A binder for this site on a DUF2188 domain-containing protein from Actinomycetes faces a mixed chemical problem. Acidic and basic side chains lie among a tryptophan, a leucine and glycine-bearing loops, so a helical surface has to match charges and shapes at the same time.

The target sequence: MAKGDVSTYNDDGVWKSKVEGSSRAAHAGGTKAEQQAVGKKMAQERGVEHTIRKLDGTVGEKNSYGNDPNPPRG

The starting design, a 72-residue minibinder: MTTEQILQFLKYIAEEAANEPGADPSSLSDIADSLMDIIDNLGLSPPTRQFLQRELVKFLKKLKKRIKKRKN

Predicted structure:
């Protein structure tokens, strides 16, 4: 997983999304589907991959958003 | 079905999976991930789905410990 990619995962019952390389999650809470949507938005804004992890930490789903030649500003 | 009845049913499914002769923490996690998706598709309110998912994770931790103790 490359630095700057977004990972959505479950931490002790709490779904979270973080940017790889960050020391803590940027967003936490909600259902799996809700937090997955948050992580998707983060990855789209950054033009990076979004990894959704299973409960054991392995990759369950991975989506690439890095093909956008004109990433959003701000 | 009430929220508690749904939770007990989900726990029953997870426990049956944990009791399979070849069960290990990885196979239990695969079942649990499927149950998480099922919860999100039950047409329940978001707070109820969040509660069910959190309680299921707690129960899965107990089952994973039981599987590891049995094998060790």
């Amino acid at each position: 997983m490359a630095k700057g990619d977004v990972s959505t995962y479950n931490d002790d019952g709490v779904w979270k999304s973080k940017v790889e390389g960050s020391s803590r999650a940027a967003h936490a809470g909600g259902t799996k589907a809700e937090q997955q949507a948050v992580g998707k938005k983060m990855a789209q804004e950054r033009g990076v991959e979004h990894t959704i992890r299973k409960l054991d930490g392995t990759v369950g789903e991975k989506n690439s958003y890095g093909n956008d030649p004109n990433p959003p500003r701000g | 079905m009430t929220t508690e009845q749904i939770l007990q049913f989900l726990k029953y499914i997870a426990e049956e999976a944990a009791n399979e002769p070849g069960a290990d923490p990885s196979s239990l996690s695969d079942i649990a991930d499927s149950l998480m998706d099922i919860i999100d598709n039950l047409g329940l309110s978001p707070p109820t789905r969040q509660f069910l998912q959190r309680e299921l994770v707690k129960f899965l931790k107990k089952l994973k410990k039981r599987i590891k103790k049995r094998k060790n």

All structures and binding outcomes here were predicted by computation, and none was measured.

The binder began with its second helix against the target's Thr31 to Ala33 and Lys54 to Asp56. Its third helix reached the target's Asp12, Gly13, Trp15 and Gly30 to Lys32. Each trial mutated the parent sequence, meaning the best design up to that point, and was compared with it.

## Trial 1: Position 50

The first mutation, p.Gln50Asp, changed a third-helix glutamine that rested on the target's Gly30. The variant ranked worse, and no reliable binding pose emerged. Aspartate may have brought an unwelcome negative charge near the target's Glu34.

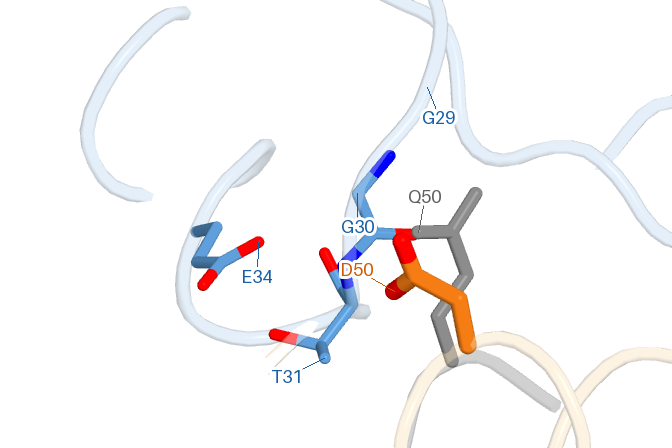
p.Gln50Asp laid onto the parent's pose near target Gly30, Thr31 and Glu34, with the old side chain gray, the new one orange and target residues blue. In every panel, a dashed line is a polar contact in that particular model; the text counts only contacts that most of the models share.

## Trial 2: Position 49

In the third helix, p.Arg49Phe replaced an arginine that only grazed the target's Thr31 and Glu34. The ranking hardly moved, and the parent stayed. Phenylalanine found no lasting partner, and the binder shifted, gaining hydrogen bonds to the target's Asn10 and Asp56 while losing polar contacts with Thr31 to Ala33. These changes may have offset each other.

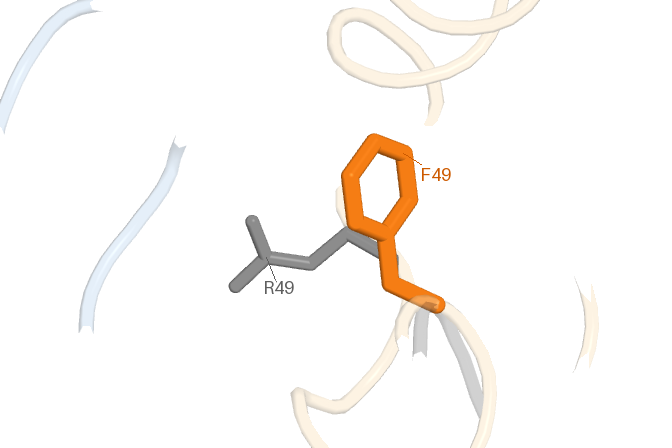
p.Arg49Phe with the old binder laid onto the new pose, and no target residue close enough to draw.

## Trial 3: Position 29

Ser29, in the binder's second helix, lay against the target's Asp56 and was changed by p.Ser29Asp. This ranked worse, leaving the pose uncertain. Repulsion between neighboring carboxylates was the likely cause.

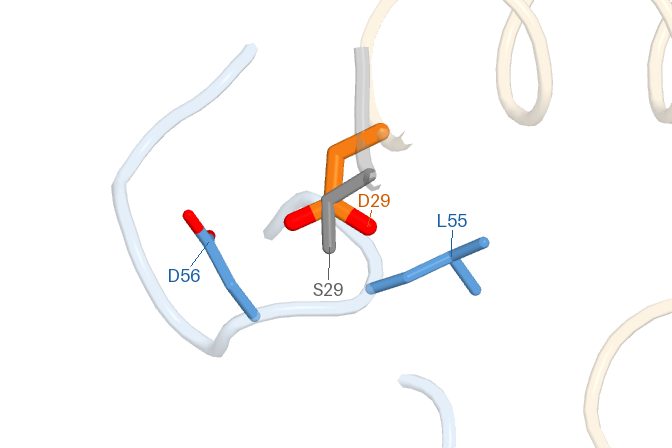
p.Ser29Asp beside target Leu55 and Asp56.

## Trial 4: Position 37

With p.Asp37Asn, the second helix exchanged an acid that formed a salt bridge to the target's Lys32 for an amide. A worse ranking followed, without a dependable pose. Asparagine is similar in size but neutral, suggesting that the charge mattered in this parent.

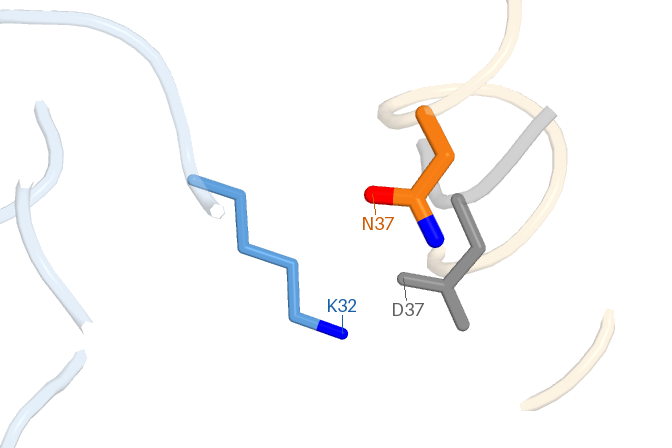
p.Asp37Asn beside target Lys32.

## Trial 5: Position 30

Another second-helix acid, paired with the target's Lys54, was replaced in p.Asp30Trp. The design ranked worse and could not be placed with confidence. Tryptophan removed the complementary charge and added bulk, either of which could have hurt.

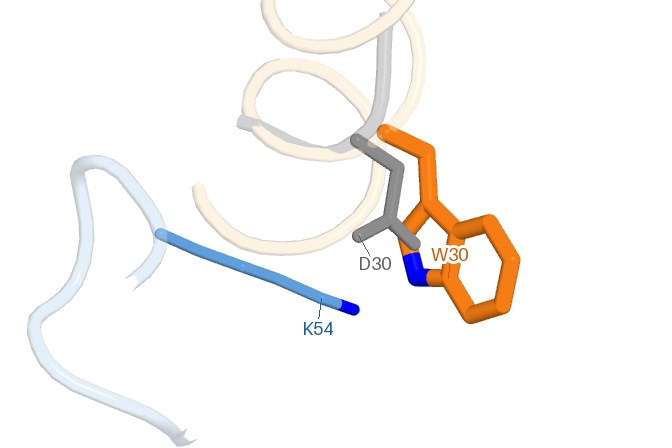
p.Asp30Trp laid onto the parent's pose near target Lys54.

## Trial 6: Positions 29 and 33

The pair p.Ser29Thr/p.Asp33Met altered successive turns of the second helix. Ser29 had touched the target's Asp56, while Asp33 had leaned on Lys54 and hydrogen-bonded to the backbone of Leu55. The variant ranked better and became the parent sequence.

Thr29 now lay along the target's Lys54, Leu55 and Asp56, and Met33 nestled against Trp15, Lys32, Lys54 and Leu55. The binder's Val57 also reached Leu55. Flexible, nonpolar methionine plausibly suited a patch of indole, leucine and lysine hydrocarbon stems, though neither mutation was tested alone.

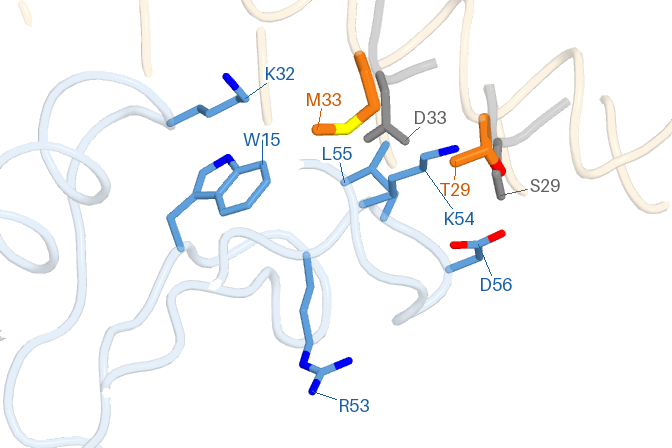
p.Ser29Thr/p.Asp33Met among target Trp15, Lys32 and Arg53 to Asp56.

## Trial 7: Positions 36 and 46

Next came p.Met36Trp/p.Pro46Trp. Met36, in the second helix, had packed against the target's Leu55, and Pro46, in the third, had brushed Thr31 and Glu34. The result ranked far worse, with no credible pose. Crowding was a reasonable suspect, but either tryptophan could have been responsible.

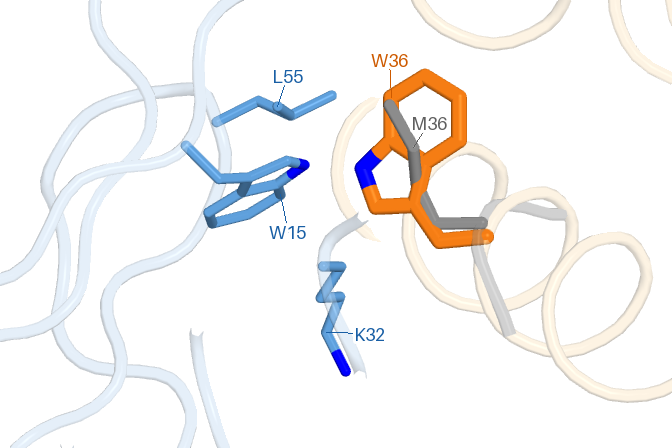
p.Met36Trp laid onto the parent's pose near target Trp15, Lys32 and Leu55.

## Trial 8: Position 36

The single mutation p.Met36Tyr changed the same methionine beside the target's Leu55. It ranked far worse too, and the pose was again unresolved. An aromatic ring here was enough to do the damage, probably because it could not bend into the space that methionine used.

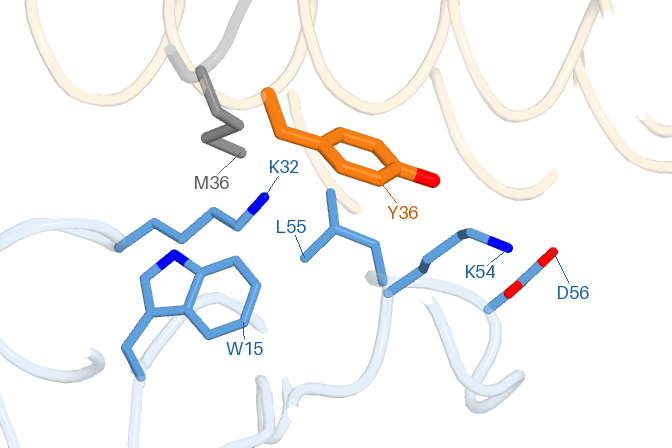
p.Met36Tyr near target Trp15, Lys32 and Leu55.

## Trial 9: Positions 49 and 54

In p.Arg49His/p.Arg54Ala, both sites lay in the third helix. Arg49 now contacted the target's Thr31 and formed a salt bridge with Glu34, whereas Arg54 only skimmed Gly13. The variant ranked about level with the parent, which was retained. His49 kept the Thr31 contact without the bridge, and Ala54 had no steady partner. Neither arginine appeared essential.

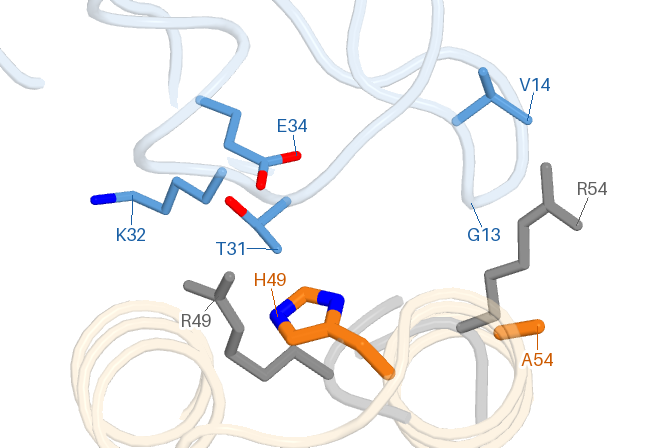
p.Arg49His/p.Arg54Ala with target Gly13, Val14, Thr31, Lys32 and Glu34.

## Trial 10: Position 30

The mutation p.Asp30Glu lengthened the acid paired with the target's Lys54. It made little difference to the ranking and was not kept. Glutamate preserved that salt bridge, although the binder's Asp37 lost its own to Lys32. Alongside the tryptophan result, this suggested that position 30 wanted an acid of either length.

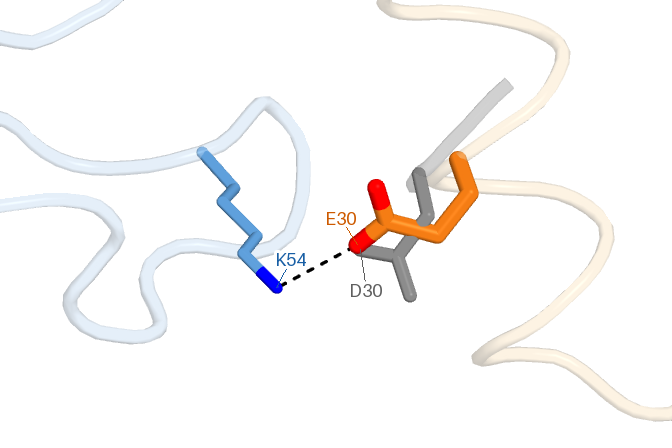
p.Asp30Glu beside target Lys54.

## Trial 11: Positions 33 and 53

Both residues changed by p.Met33Phe/p.Gln53Ala met the target's Trp15. Met33 also touched Lys32, Lys54 and Leu55, while third-helix Gln53 rested on Thr31 and hydrogen-bonded to Trp15 and the Lys32 backbone. The combination ranked far worse and yielded no trustworthy pose. A rigid ring may have fitted methionine's niche poorly, but the alanine's share could not be separated.

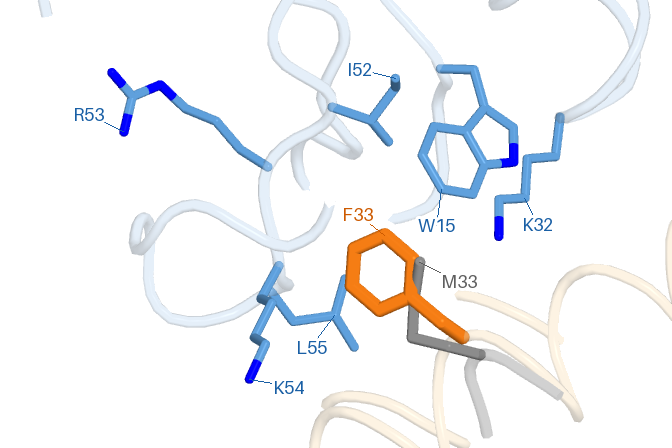
p.Met33Phe among target Trp15, Lys32, Lys54 and Leu55.

## Trial 12: Position 50

With p.Gln50Ser, the glutamine on the target's Gly30 became a short, neutral residue. The ranking was essentially unchanged, so the parent stood. Serine made only glancing contact with Gly30 and Thr31. Since shortening was tolerated, charge looked the likelier explanation for the earlier aspartate result.

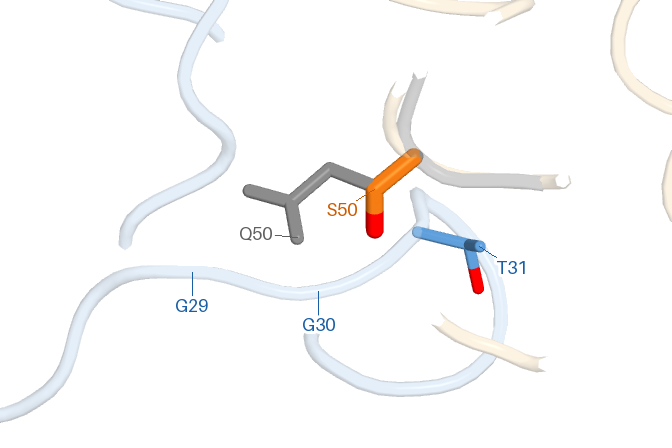
p.Gln50Ser near target Gly29, Gly30 and Thr31.

## Trial 13: Position 53

The mutation p.Gln53Ser shortened the glutamine that touched the target's Thr31 and hydrogen-bonded to Trp15 and the Lys32 backbone. This design ranked better and was carried forward.

Serine itself only grazed the target's Gly13. Elsewhere, the binder's Met36 gained contact with Trp15 and Gln50 bonded to the Gly13 backbone, while Asp37 lost its bridge to Lys32 and Asp40 left Ala33. A smaller side chain may have let the helices settle more comfortably. The result also made phenylalanine the stronger suspect in trial 11, although alanine is not serine.

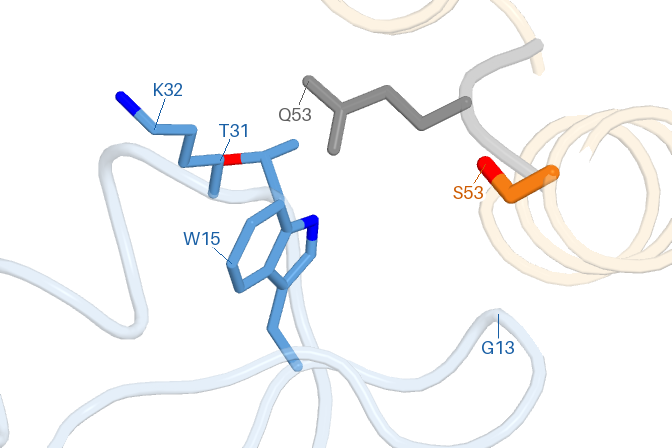
p.Gln53Ser with target Gly13, Trp15, Thr31 and Lys32.

## Trial 14: Position 64

Farther along the third helix, p.Lys64Asp reversed the charge of a residue at the fringe of the target's Asp56. It ranked worse. Asp64 made no persistent contact, and the binder's Met36 lost Trp15, though Arg49 regained its bridge to Glu34. Even at a distance, an acid may have been unfavorable near Asp56.

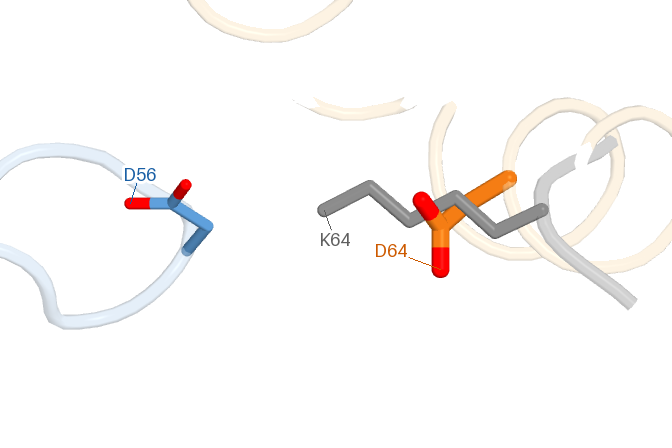
p.Lys64Asp near target Asp56.

## Trial 15: Position 58

Lys58, in the binder's third helix, had no stable target contact before p.Lys58Arg. The substitution ranked better, giving a new parent sequence. Arg58 formed a salt bridge with the target's Asp12, taking over from the binder's Lys61, and Leu60 came to rest on the target's Leu55. Arginine's reach and broad guanidinium group probably suited the loop's carboxylate.

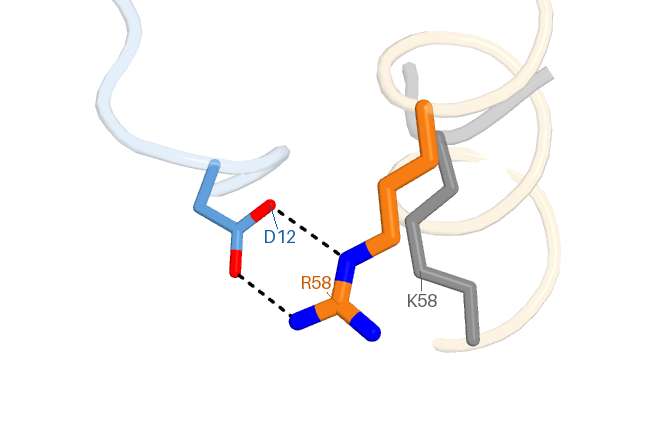
p.Lys58Arg beside target Asp12.

## Trial 16: Positions 60 and 61

Adjacent third-helix residues changed in p.Leu60Tyr/p.Lys61Arg. Leu60 had sat against the target's Leu55, and Lys61 no longer had a regular partner. The pair ranked better, and both mutations were kept.

Tyr60 maintained the Leu55 contact, and Arg61 formed a salt bridge to the target's Asp12. The binder's Met33 and Val57 picked up Trp15 and Asp12, respectively, while Met36 loosened from Trp15 and Leu55. The broader ring, the added bridge or both could have helped.

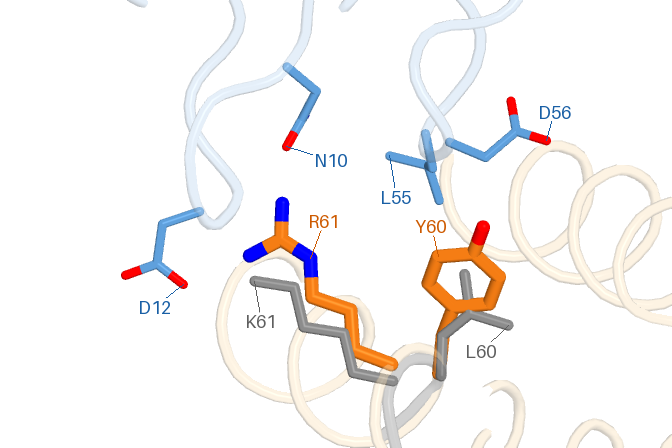
p.Leu60Tyr/p.Lys61Arg with target Asn10, Asp12, Leu55 and Asp56.

## Trial 17: Position 13

In the first helix, p.Ile13Arg replaced a residue with no sustained target contact. The variant ranked much like its parent and was set aside. Arg13 also stayed clear of the target. The binder's Arg54 gained a salt bridge to the target's Asp12, perhaps redundant with the arginines already there.

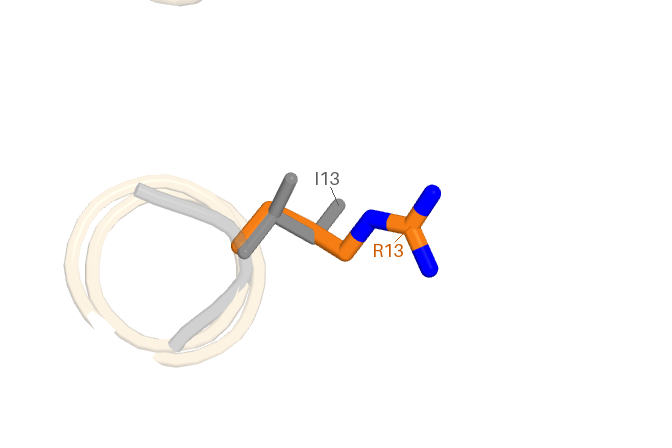
p.Ile13Arg, with no target residue close enough to draw.

## Trial 18: Positions 36 and 50

Before p.Met36Leu/p.Gln50Arg, Met36 lightly touched the target's Asn10, Trp15 and Leu55, and Gln50 hydrogen-bonded to the Gly13 backbone. The ranking held steady, and the parent remained. Leu36 packed against the target's Leu55 and Arg50 against Val14, while Met33 lost Lys32. Position 36 apparently accepted an aliphatic replacement, and position 50 a positive one, at least together.

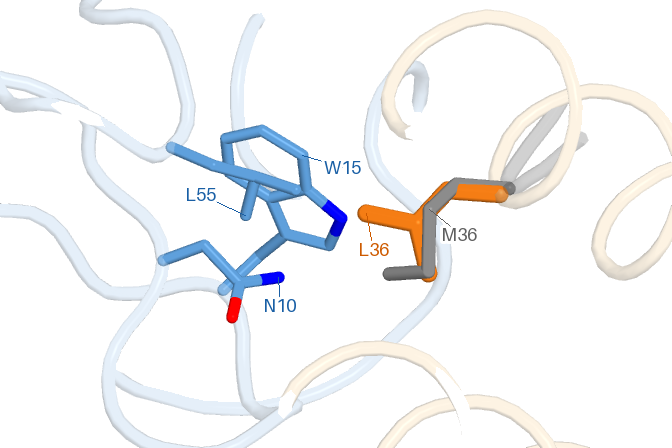
p.Met36Leu near target Asn10, Trp15 and Leu55.

## Trial 19: Position 25

The mutation p.Pro25Glu changed a second-helix proline that made no consistent target contact. It ranked about the same and was not adopted. Glutamate likewise remained outside the interface. The bridge from the binder's Arg54 to the target's Asp12 appeared again, with no evident benefit.

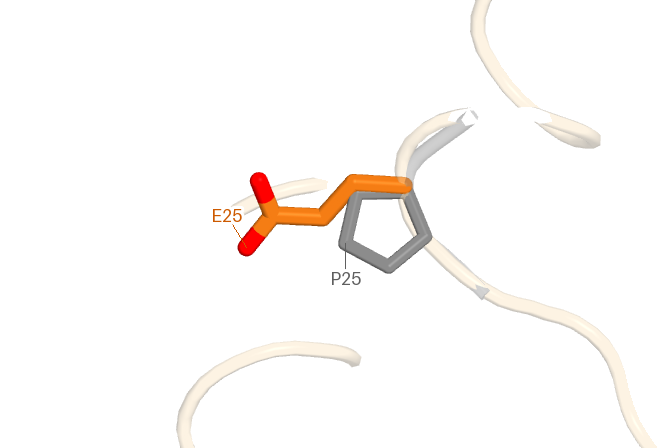
p.Pro25Glu, with no target residue near enough to show.

## What this target wants

The best design came from trial 16 and carried p.Ser29Thr/p.Asp33Met/p.Gln53Ser/p.Lys58Arg/p.Leu60Tyr/p.Lys61Arg. It ranked far better than the start, with a confidently predicted interface.

Its sequence: MTTEQILQFLKYIAEEAANEPGADPSSLTDIAMSLMDIIDNLGLSPPTRQFLSRELVRFYRKLKKRIKKRKN

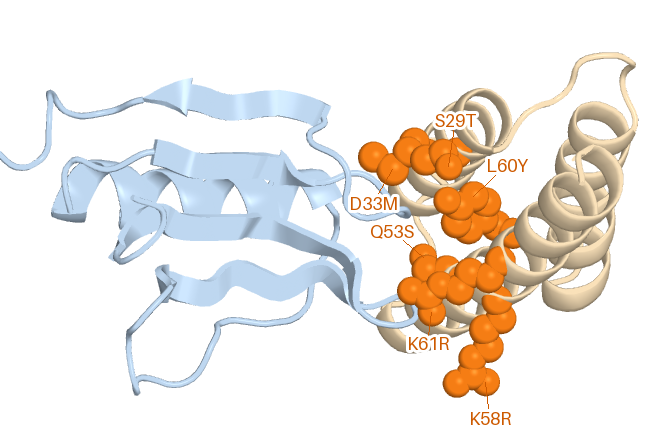
The final complex, with the target pale blue, the binder pale orange and side chains that differ from the start as orange spheres.

The predictions favored a nonpolar center with matched charges around it. The binder's flexible Met33 lay against the target's Trp15, Lys32, Lys54 and Leu55, while Val57 and Tyr60 also covered Leu55. Neutral Thr29 sat by the target's Lys54 and Asp56, although it and Met33, like Tyr60 and Arg61, were tested only as a pair. Position 53 did better with small serine than with glutamine, despite the hydrogen bonds given up.

For charge, the models favored an acid at binder position 30 facing the target's Lys54, and arginines at 58 and 61 facing Asp12. The binder's Asp40, Arg49 and Gln50 added hydrogen bonds to the target's backbone, though 49 and 50 tolerated varied replacements. Neutralizing Asp37 hurt early on, even though later designs managed without its salt bridge.

The predictions argued against aspartate at binder positions 29, 50 and 64, each near a target acid. They also disfavored tryptophan at 30 and aromatic rings at 36, where methionine or leucine fitted, and, less certainly, phenylalanine at 33.